The surface this binder covers is a stretch of β-strands and adjoining loops on a lipocalin-like domain-containing protein from Empedobacter. It mixes aromatic and aliphatic side chains with amides and charged groups, and the 64-residue minibinder lays two helices across it. Every structure and binding outcome here comes from computation, with nothing measured in an experiment.

Target sequence: MVLGSFVVTNAQTESETLNWLQENKPTLDHVNCQAYNLYGDYFEITDDYVKLYNDEKQYCKIYWKDVTKVTTEDNFFYLISNKKVDDKNVQLKMLITNTPARESFVNALRHMVDLKTTIAKSKLF

Starting binder: QPLSPEERARLQRLMQRAAERFIRKAAAQSPDPENFQLTPEQQAQLEELLRFIINDFLWFLRNQ

Predicted complex (target, then binder):
Amino acid sequence: MVLGSFVVTNAQTESETLNWLQENKPTLDHVNCQAYNLYGDYFEITDDYVKLYNDEKQYCKIYWKDVTKVTTEDNFFYLISNKKVDDKNVQLKMLITNTPARESFVNALRHMVDLKTTIAKSKLF
Amino acid sequence: QPLSPEERARLQRLMQRAAERFIRKAAAQSPDPENFQLTPEQQAQLEELLRFIINDFLWFLRNQ
């Protein structure tokens, strides 16, 4: 049974996209944040941010409004923010080895980023 | 360059946790969890996952 297909349409709301991401985060095989030297076991997705954390009280939090892009490389994909540590962008490196699940997750991330950054850009005008 | 004992232990823990999580996920989706065994496809997927984690860990060490 294939769960969690994500099809981007103009009608999908922020709430629908957030709910999909929350329901489908178990498809993530691995997440890390190099900027904080963090290989986390727990991934939290909220309407304001994504957060990677571990049992040692270390975390990496990326607010949606600070995300500049979602990119892919092989089975990895990246949520890249405009914040920096040591002149390197703070980003999450994520792995999903199942190709349909990865494509759906990337589409949902891109849609969420588009919704959040378009709203922020509109408010600045 | 060889990993230090501390680096090797950290990598082994990351790999063990990833493998345990993969197996738990696969078993939960099995029609017969009490007699669960990884299929050859699932074994290959696990091996691929572990290779990605190893390569990512080594990349991290080179780029600190």

All substitutions are in the binder. Each variant is built from and compared with the reference, the best design so far.

## Variant 1: position 52

Changing phenylalanine 52 to asparagine weakens the modelled interaction. In the reference, this ring on the second helix rests against the target's Asn75, Phe76, Leu95 and Thr97. The variant has no reliable placement, probably because a small polar amide cannot cover that largely nonpolar patch.

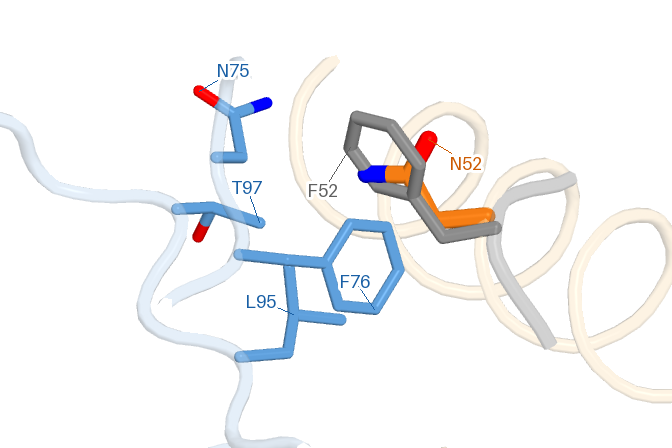
Phenylalanine 52 to asparagine near the target's Phe76 and Leu95, with the old side chain gray, the new one orange and target residues blue. Each close-up shows one of several predicted models, with close polar atoms joined by dashes; some don't hold up in repeat predictions, and the text doesn't count them.

## Variant 2: positions 17 and 60

With arginine 17 to proline and phenylalanine 60 to tryptophan, the modelled interaction gets weaker. Arg17 forms a salt bridge with the target's Asp41, while Phe60 lies against its Gln34, Asn37 and Tyr39. Proline removes the charge and may distort the first helix, though either substitution could explain the now uncertain docking.

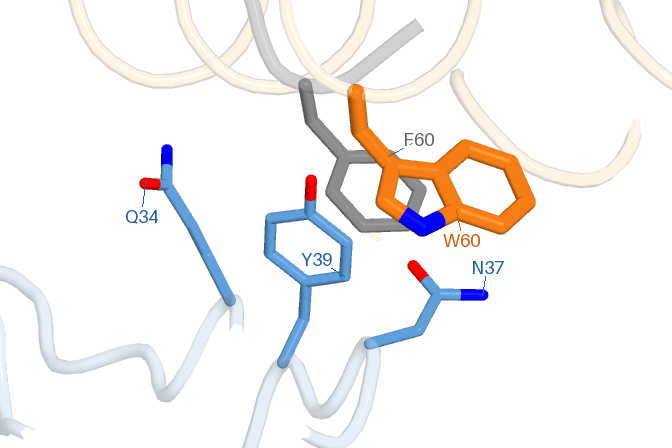
Phenylalanine 60 to tryptophan beside the target's Gln34, Asn37 and Tyr39.

## Variant 3: positions 47, 56 and 60

Glutamate 47 to lysine, aspartate 56 to threonine and phenylalanine 60 to asparagine together weaken the modelled interaction. Glu47 has no lasting contact, but Asp56 hydrogen-bonds to the target's Asn32 and pairs with its Lys93. That salt bridge and the Phe60 ring go at once, and no trustworthy complex emerges to separate their effects.

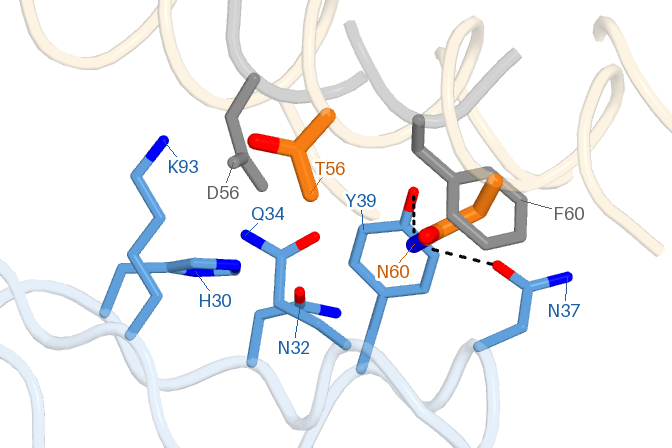
Aspartate 56 to threonine and phenylalanine 60 to asparagine near the target's Asn32, Tyr39 and Lys93.

## Variant 4: positions 56, 57 and 60

Combining aspartate 56 to threonine, phenylalanine 57 to isoleucine and phenylalanine 60 to tyrosine gives a weaker modelled interaction. Phe57 only grazes the target's Tyr39, so the lost charge or the added hydroxyl may matter more. Without a dependable placement, the cause stays open.

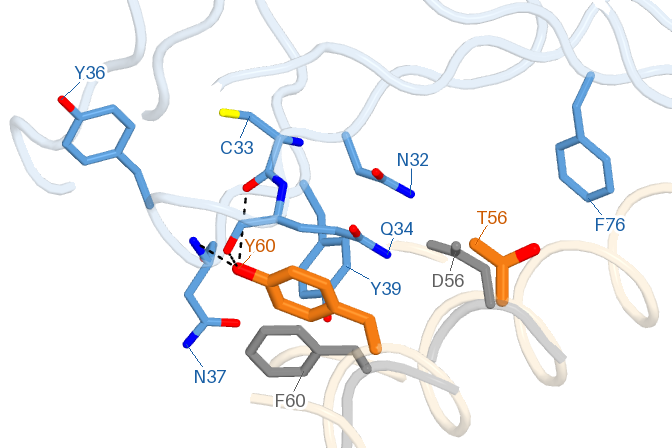
Phenylalanine 60 to tyrosine and aspartate 56 to threonine near the target's Asn32, Gln34 and Tyr39.

## Variant 5: positions 14 and 17

Leucine 14 to isoleucine with arginine 17 to lysine strengthens the modelled interaction. Ile14 still leans on the target's Tyr39, now joined by the binder's Arg10. Lys17 keeps the salt bridge to the target's Asp41 and adds one to its Asp55. Serving both carboxylates plausibly helps, although neither substitution is tested alone. Both enter the reference.

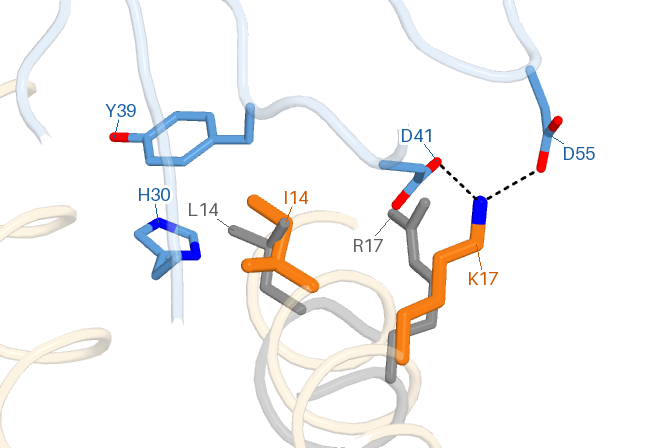
Arginine 17 to lysine and leucine 14 to isoleucine facing the target's Tyr39, Asp41 and Asp55.

## Variant 6: position 53

After isoleucine 53 to serine, the modelled interaction is much weaker. Ile53 sits against the target's His30, and the variant finds no convincing fit. Serine is probably too small and polar to cover that ring.

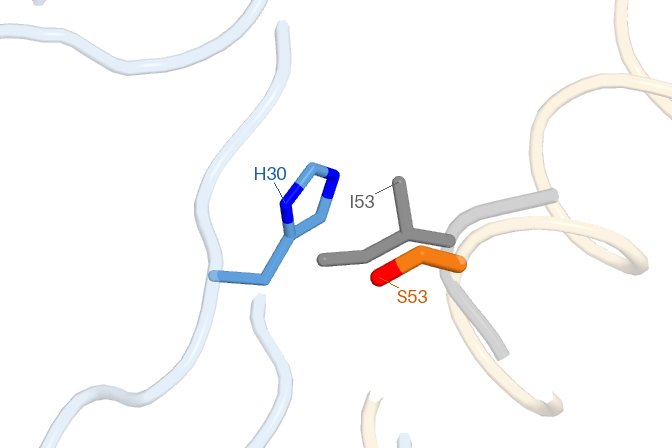
Isoleucine 53 to serine next to the target's His30.

## Variant 7: position 60

Phenylalanine 60 to asparagine makes the modelled interaction much stronger. Ring packing on the target's Gln34 and Asn37 gives way to a hydrogen bond with its Tyr39. The binder's Asp56 and Asn63 backbone also gain hydrogen bonds, to the target's His30 and Gln34 respectively. A compact amide seems to suit this polar corner, a benefit hidden in variant 3, where it had other companions and a different reference. Asn60 is carried forward.

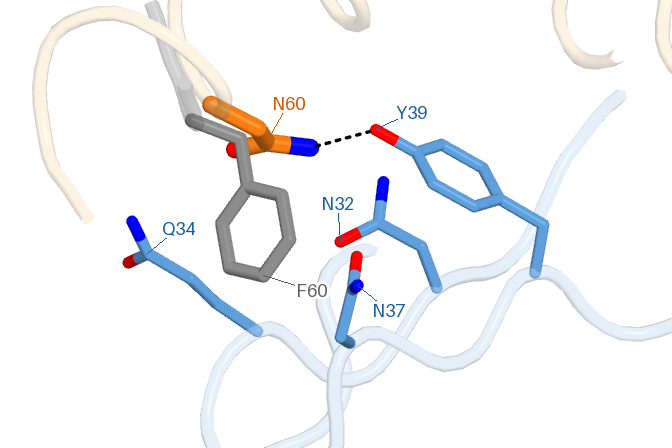
Phenylalanine 60 to asparagine among the target's Asn32, Gln34, Asn37 and Tyr39.

## Variant 8: positions 49 and 59

Pairing leucine 49 to methionine with tryptophan 59 to proline weakens the modelled interaction sharply. Met49 keeps leucine's contact with the target's Asp29, while Pro59 loses tryptophan's light touch on its Gln34 and Lys93. The links from binder Lys17 to target Asp55 and from binder Asp56 to target His30 also vanish, perhaps because proline bends the helix and shifts the binder.

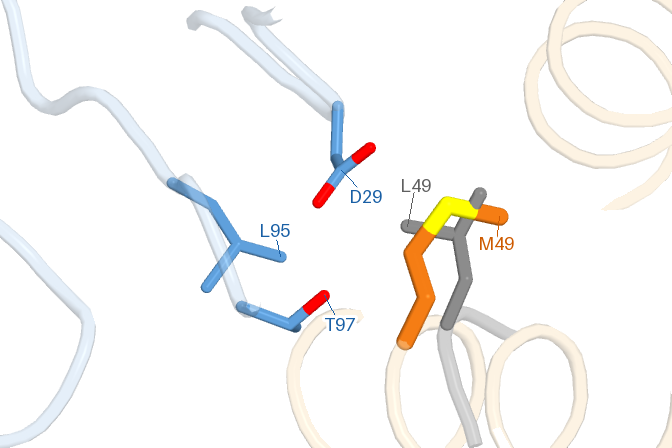
Leucine 49 to methionine near the target's Asp29, Leu95 and Thr97.

## Variant 9: positions 25, 28 and 59

Lysine 25 to arginine, alanine 28 to arginine and tryptophan 59 to glutamate leave the modelled interaction essentially unchanged. Arg25 retains the hydrogen bond to the target's Pro26 backbone, and Arg28 makes no stable contact. Binder Arg25, Glu59 and Arg13 gain salt bridges to target Asp29, Lys93 and Glu56 respectively, while the binder's Asn63 loses its hydrogen bond. Exposed ion pairs often add little because water competes for them. The reference stays.

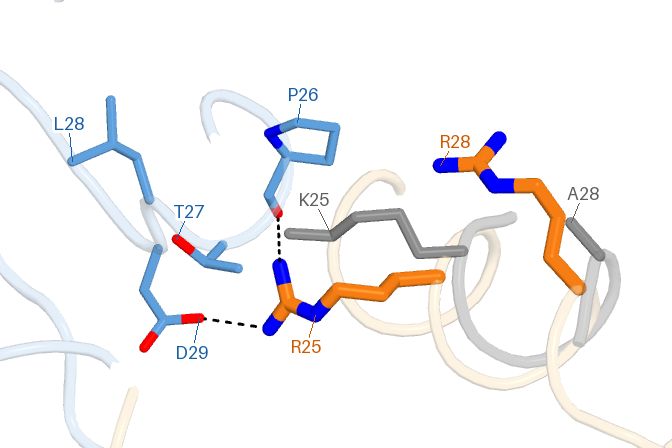
Lysine 25 to arginine and alanine 28 to arginine near the target's Pro26 and Asp29.

## Variant 10: positions 52 and 57

Phenylalanine 52 to leucine plus phenylalanine 57 to proline yields a far weaker modelled interaction, with no credible docking. One ring is taken from the target's Phe76 and Leu95, the other from its Tyr39. Lost packing and a proline within the helix could both contribute.

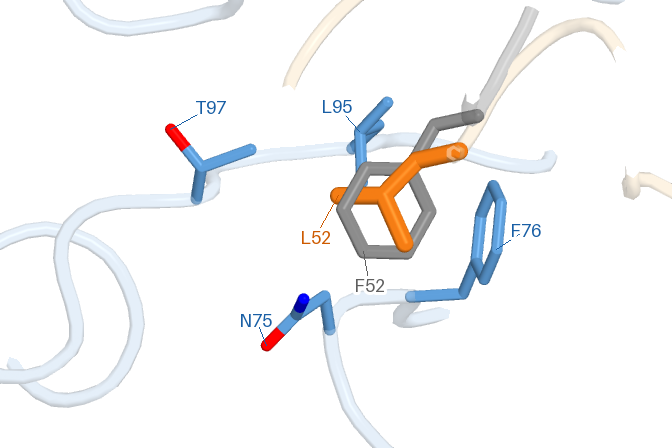
Phenylalanine 52 to leucine by the target's Asn75, Phe76, Leu95 and Thr97.

## Variant 11: position 21

Changing arginine 21 to glutamate greatly weakens the modelled interaction. Arg21 only brushes the target's Asp29 and Asp41, and Glu21 holds neither. The binder's Lys17 also loses its packing on the target's Asp41 and its bridge to Asp55. Repulsion from this acidic patch is the likely cause: charge can matter without close contact.

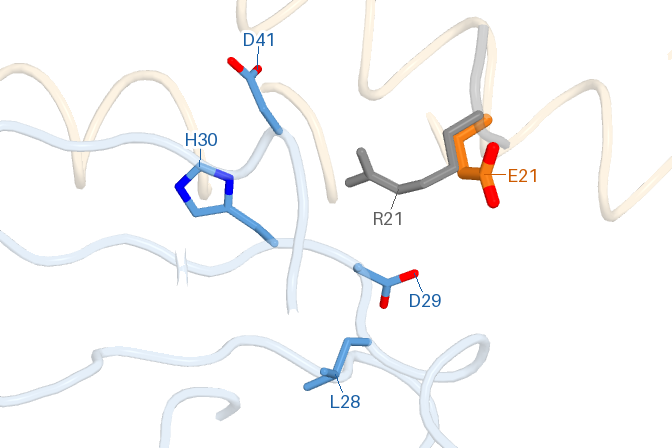
Arginine 21 to glutamate near the target's Asp29 and Asp41.

## Variant 12: positions 13, 20 and 56

With arginine 13 to alanine, glutamate 20 to arginine and aspartate 56 to threonine, the modelled interaction gets stronger. Ala13 gives up a marginal contact with the target's Glu56, and position 20 stays clear of the target. Thr56 trades aspartate's wider network, including the salt bridge, for packing on the target's Asn32 and a hydrogen bond to its Lys93.

The second helix seems to resettle, as binder Gln45 and Glu48 reach target Thr97 and Phe52 leaves it. Since Thr56 also appears in the weaker variants 3 and 4, the credit belongs to this combination, and all three substitutions join the reference.

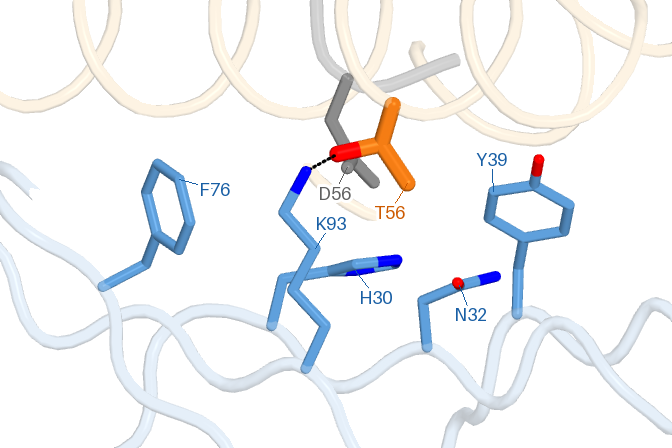
Aspartate 56 to threonine near the target's His30, Asn32 and Lys93.

## Variant 13: position 55

Asparagine 55 to serine leaves the modelled interaction much weaker. Neither side chain makes a persistent contact with the target, so the contacts do not explain the drop.

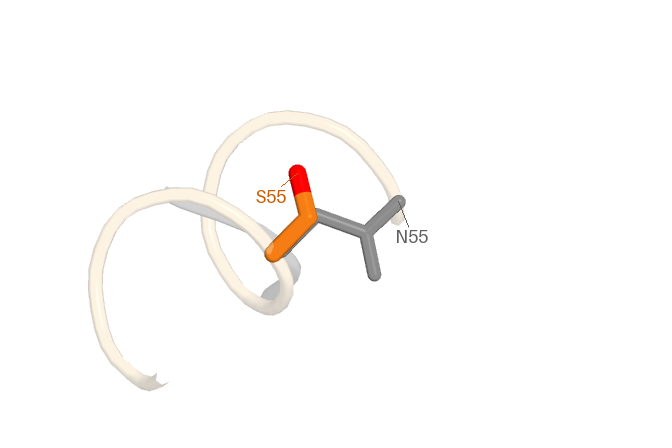
Asparagine 55 to serine, with no target residue close enough to draw.

## Variant 14: positions 49 and 60

Leucine 49 to lysine together with asparagine 60 to glutamine substantially weakens the modelled interaction. Leu49 rests on the target's Asp29 and Leu95, and Asn60 now hydrogen-bonds to its Asn32 and Tyr39. A charge beside Leu95 or an overlong amide could each account for the unresolved binding position.

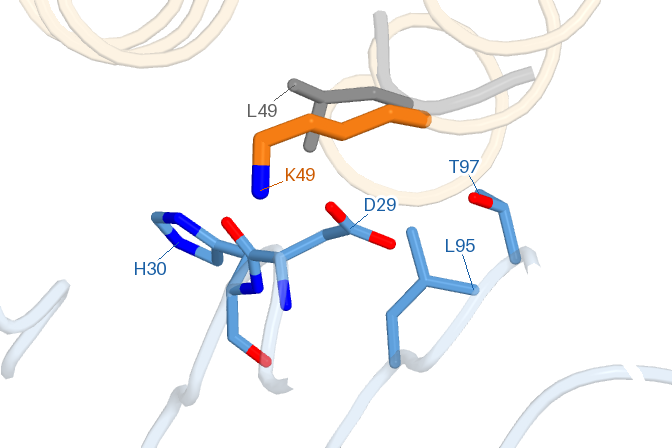
Leucine 49 to lysine near the target's Asp29 and Leu95, with the variant laid onto the reference pose.

## Variant 15: position 48

Trimming glutamate 48 to alanine gives a weaker modelled interaction. Glu48 hydrogen-bonds to the target's Asn75 and lies along its Thr97, whereas Ala48 just skims Leu95 and Thr97. The position appears to need reach and a hydrogen-bond acceptor.

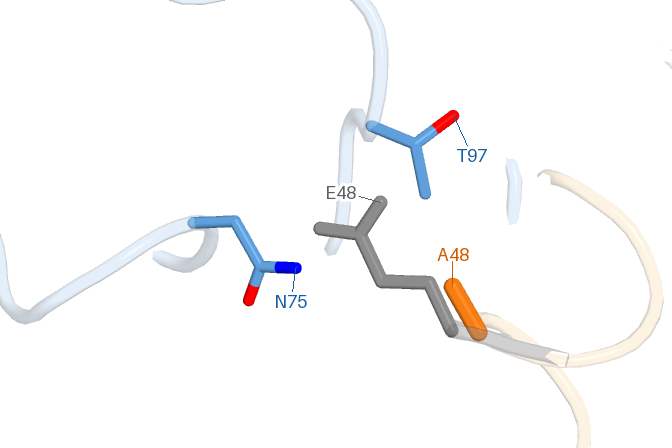
Glutamate 48 to alanine beside the target's Asn75 and Thr97.

## Variant 16: position 60

On changing asparagine 60 to alanine, the modelled interaction becomes far weaker and the placement unreliable. A methyl group cannot hydrogen-bond to the target's Asn32 or Tyr39. This suggests that asparagine's advantage over phenylalanine involves its amide as well as its smaller size.

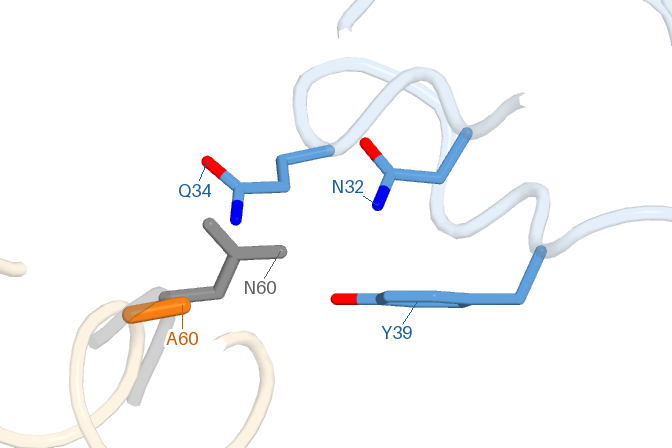
Asparagine 60 to alanine near the target's Asn32, Gln34 and Tyr39.

## Variant 17: positions 52 and 63

Phenylalanine 52 to valine and asparagine 63 to tyrosine produce a much weaker modelled interaction, without a well-defined complex. Phe52 now spans the target's His30, Phe76, Lys93 and Leu95, probably too much surface for valine. Asn63 binds the target's Gln34 through its backbone, which tyrosine could also do, but its added bulk remains a possible cause.

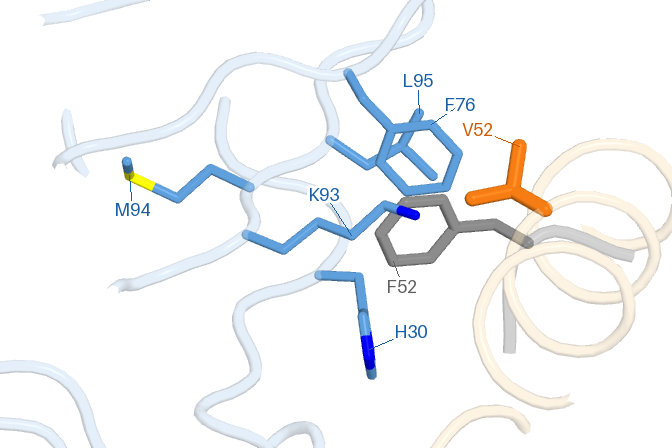
Phenylalanine 52 to valine among the target's His30, Phe76, Lys93 and Leu95.

## Variant 18: positions 17, 21 and 64

Lysine 17 to methionine, arginine 21 to glutamate and glutamine 64 to asparagine weaken the modelled interaction considerably. Lys17 and Arg21 both bridge to the target's Asp41 in the reference, while Gln64 hardly meets the target. Removing one positive charge and reversing the other probably explains the uncertain docking, in line with variant 11.

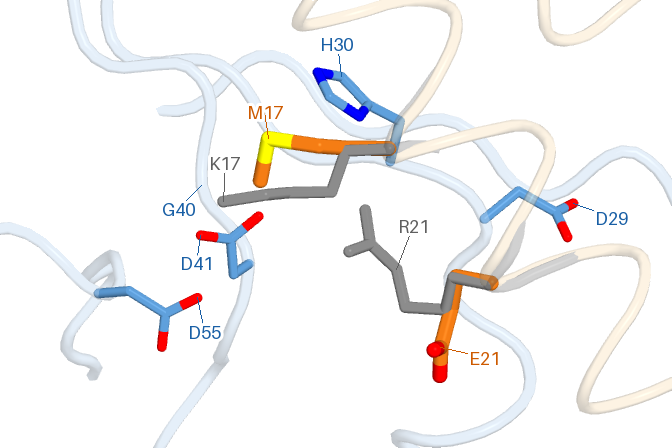
Lysine 17 to methionine and arginine 21 to glutamate near the target's Asp41 and Asp55, with the variant laid onto the reference pose.

## Variant 19: positions 14 and 52

Isoleucine 14 to phenylalanine with phenylalanine 52 to leucine makes the modelled interaction far weaker, and no reliable fit appears. A ring at 14 may crowd the target's Tyr39, while leucine may underfill the patch around its Phe76 and Leu95. The two effects cannot be separated.

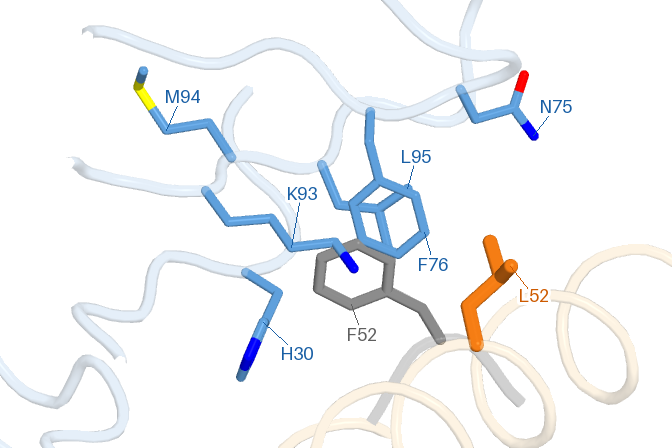
Phenylalanine 52 to leucine near the target's His30, Phe76 and Leu95.

## What the target wants

Variant 12 is the best design overall, with a confidently predicted interface and a much stronger modelled interaction than the start. It carries Ala13, Ile14, Lys17, Arg20, Thr56 and Asn60.

Final binder: QPLSPEERARLQAIMQKAARRFIRKAAAQSPDPENFQLTPEQQAQLEELLRFIINTFLWNLRNQ

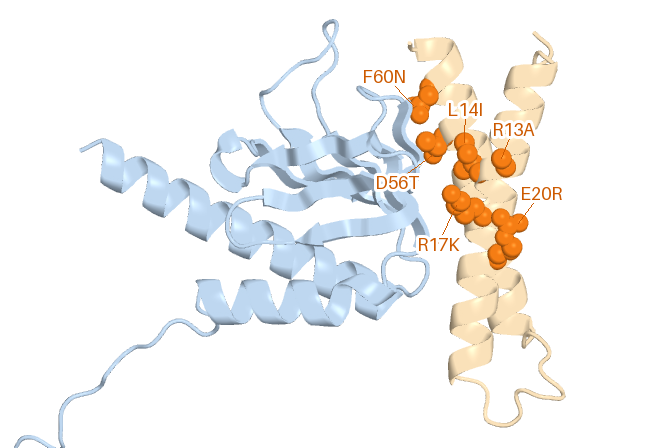
The final complex, with the target pale blue, the binder pale orange and side chains that differ from the start as orange spheres.

On the first helix, the predictions favor positive side chains at 17 and 21 facing the target's Asp41 and Asp55, and an aliphatic residue at 14 against its Tyr39. On the second, they favor phenylalanine at 52 over the target's Phe76 and Leu95, flanked by nonpolar Leu49 and Ile53. The polar edges prefer glutamate at 48 for the target's Asn75 and asparagine at 60 for its Asn32 and Tyr39. Thr56 is supported only in combination, and Asn55 is worth keeping for reasons the contacts do not reveal.

The predictions argue against a negative charge at 21, smaller side chains at 52 or 53, and alanine at 48 or 60. Helical prolines also look unwise, though each is tested alongside another substitution, and extra peripheral salt bridges bring no evident gain.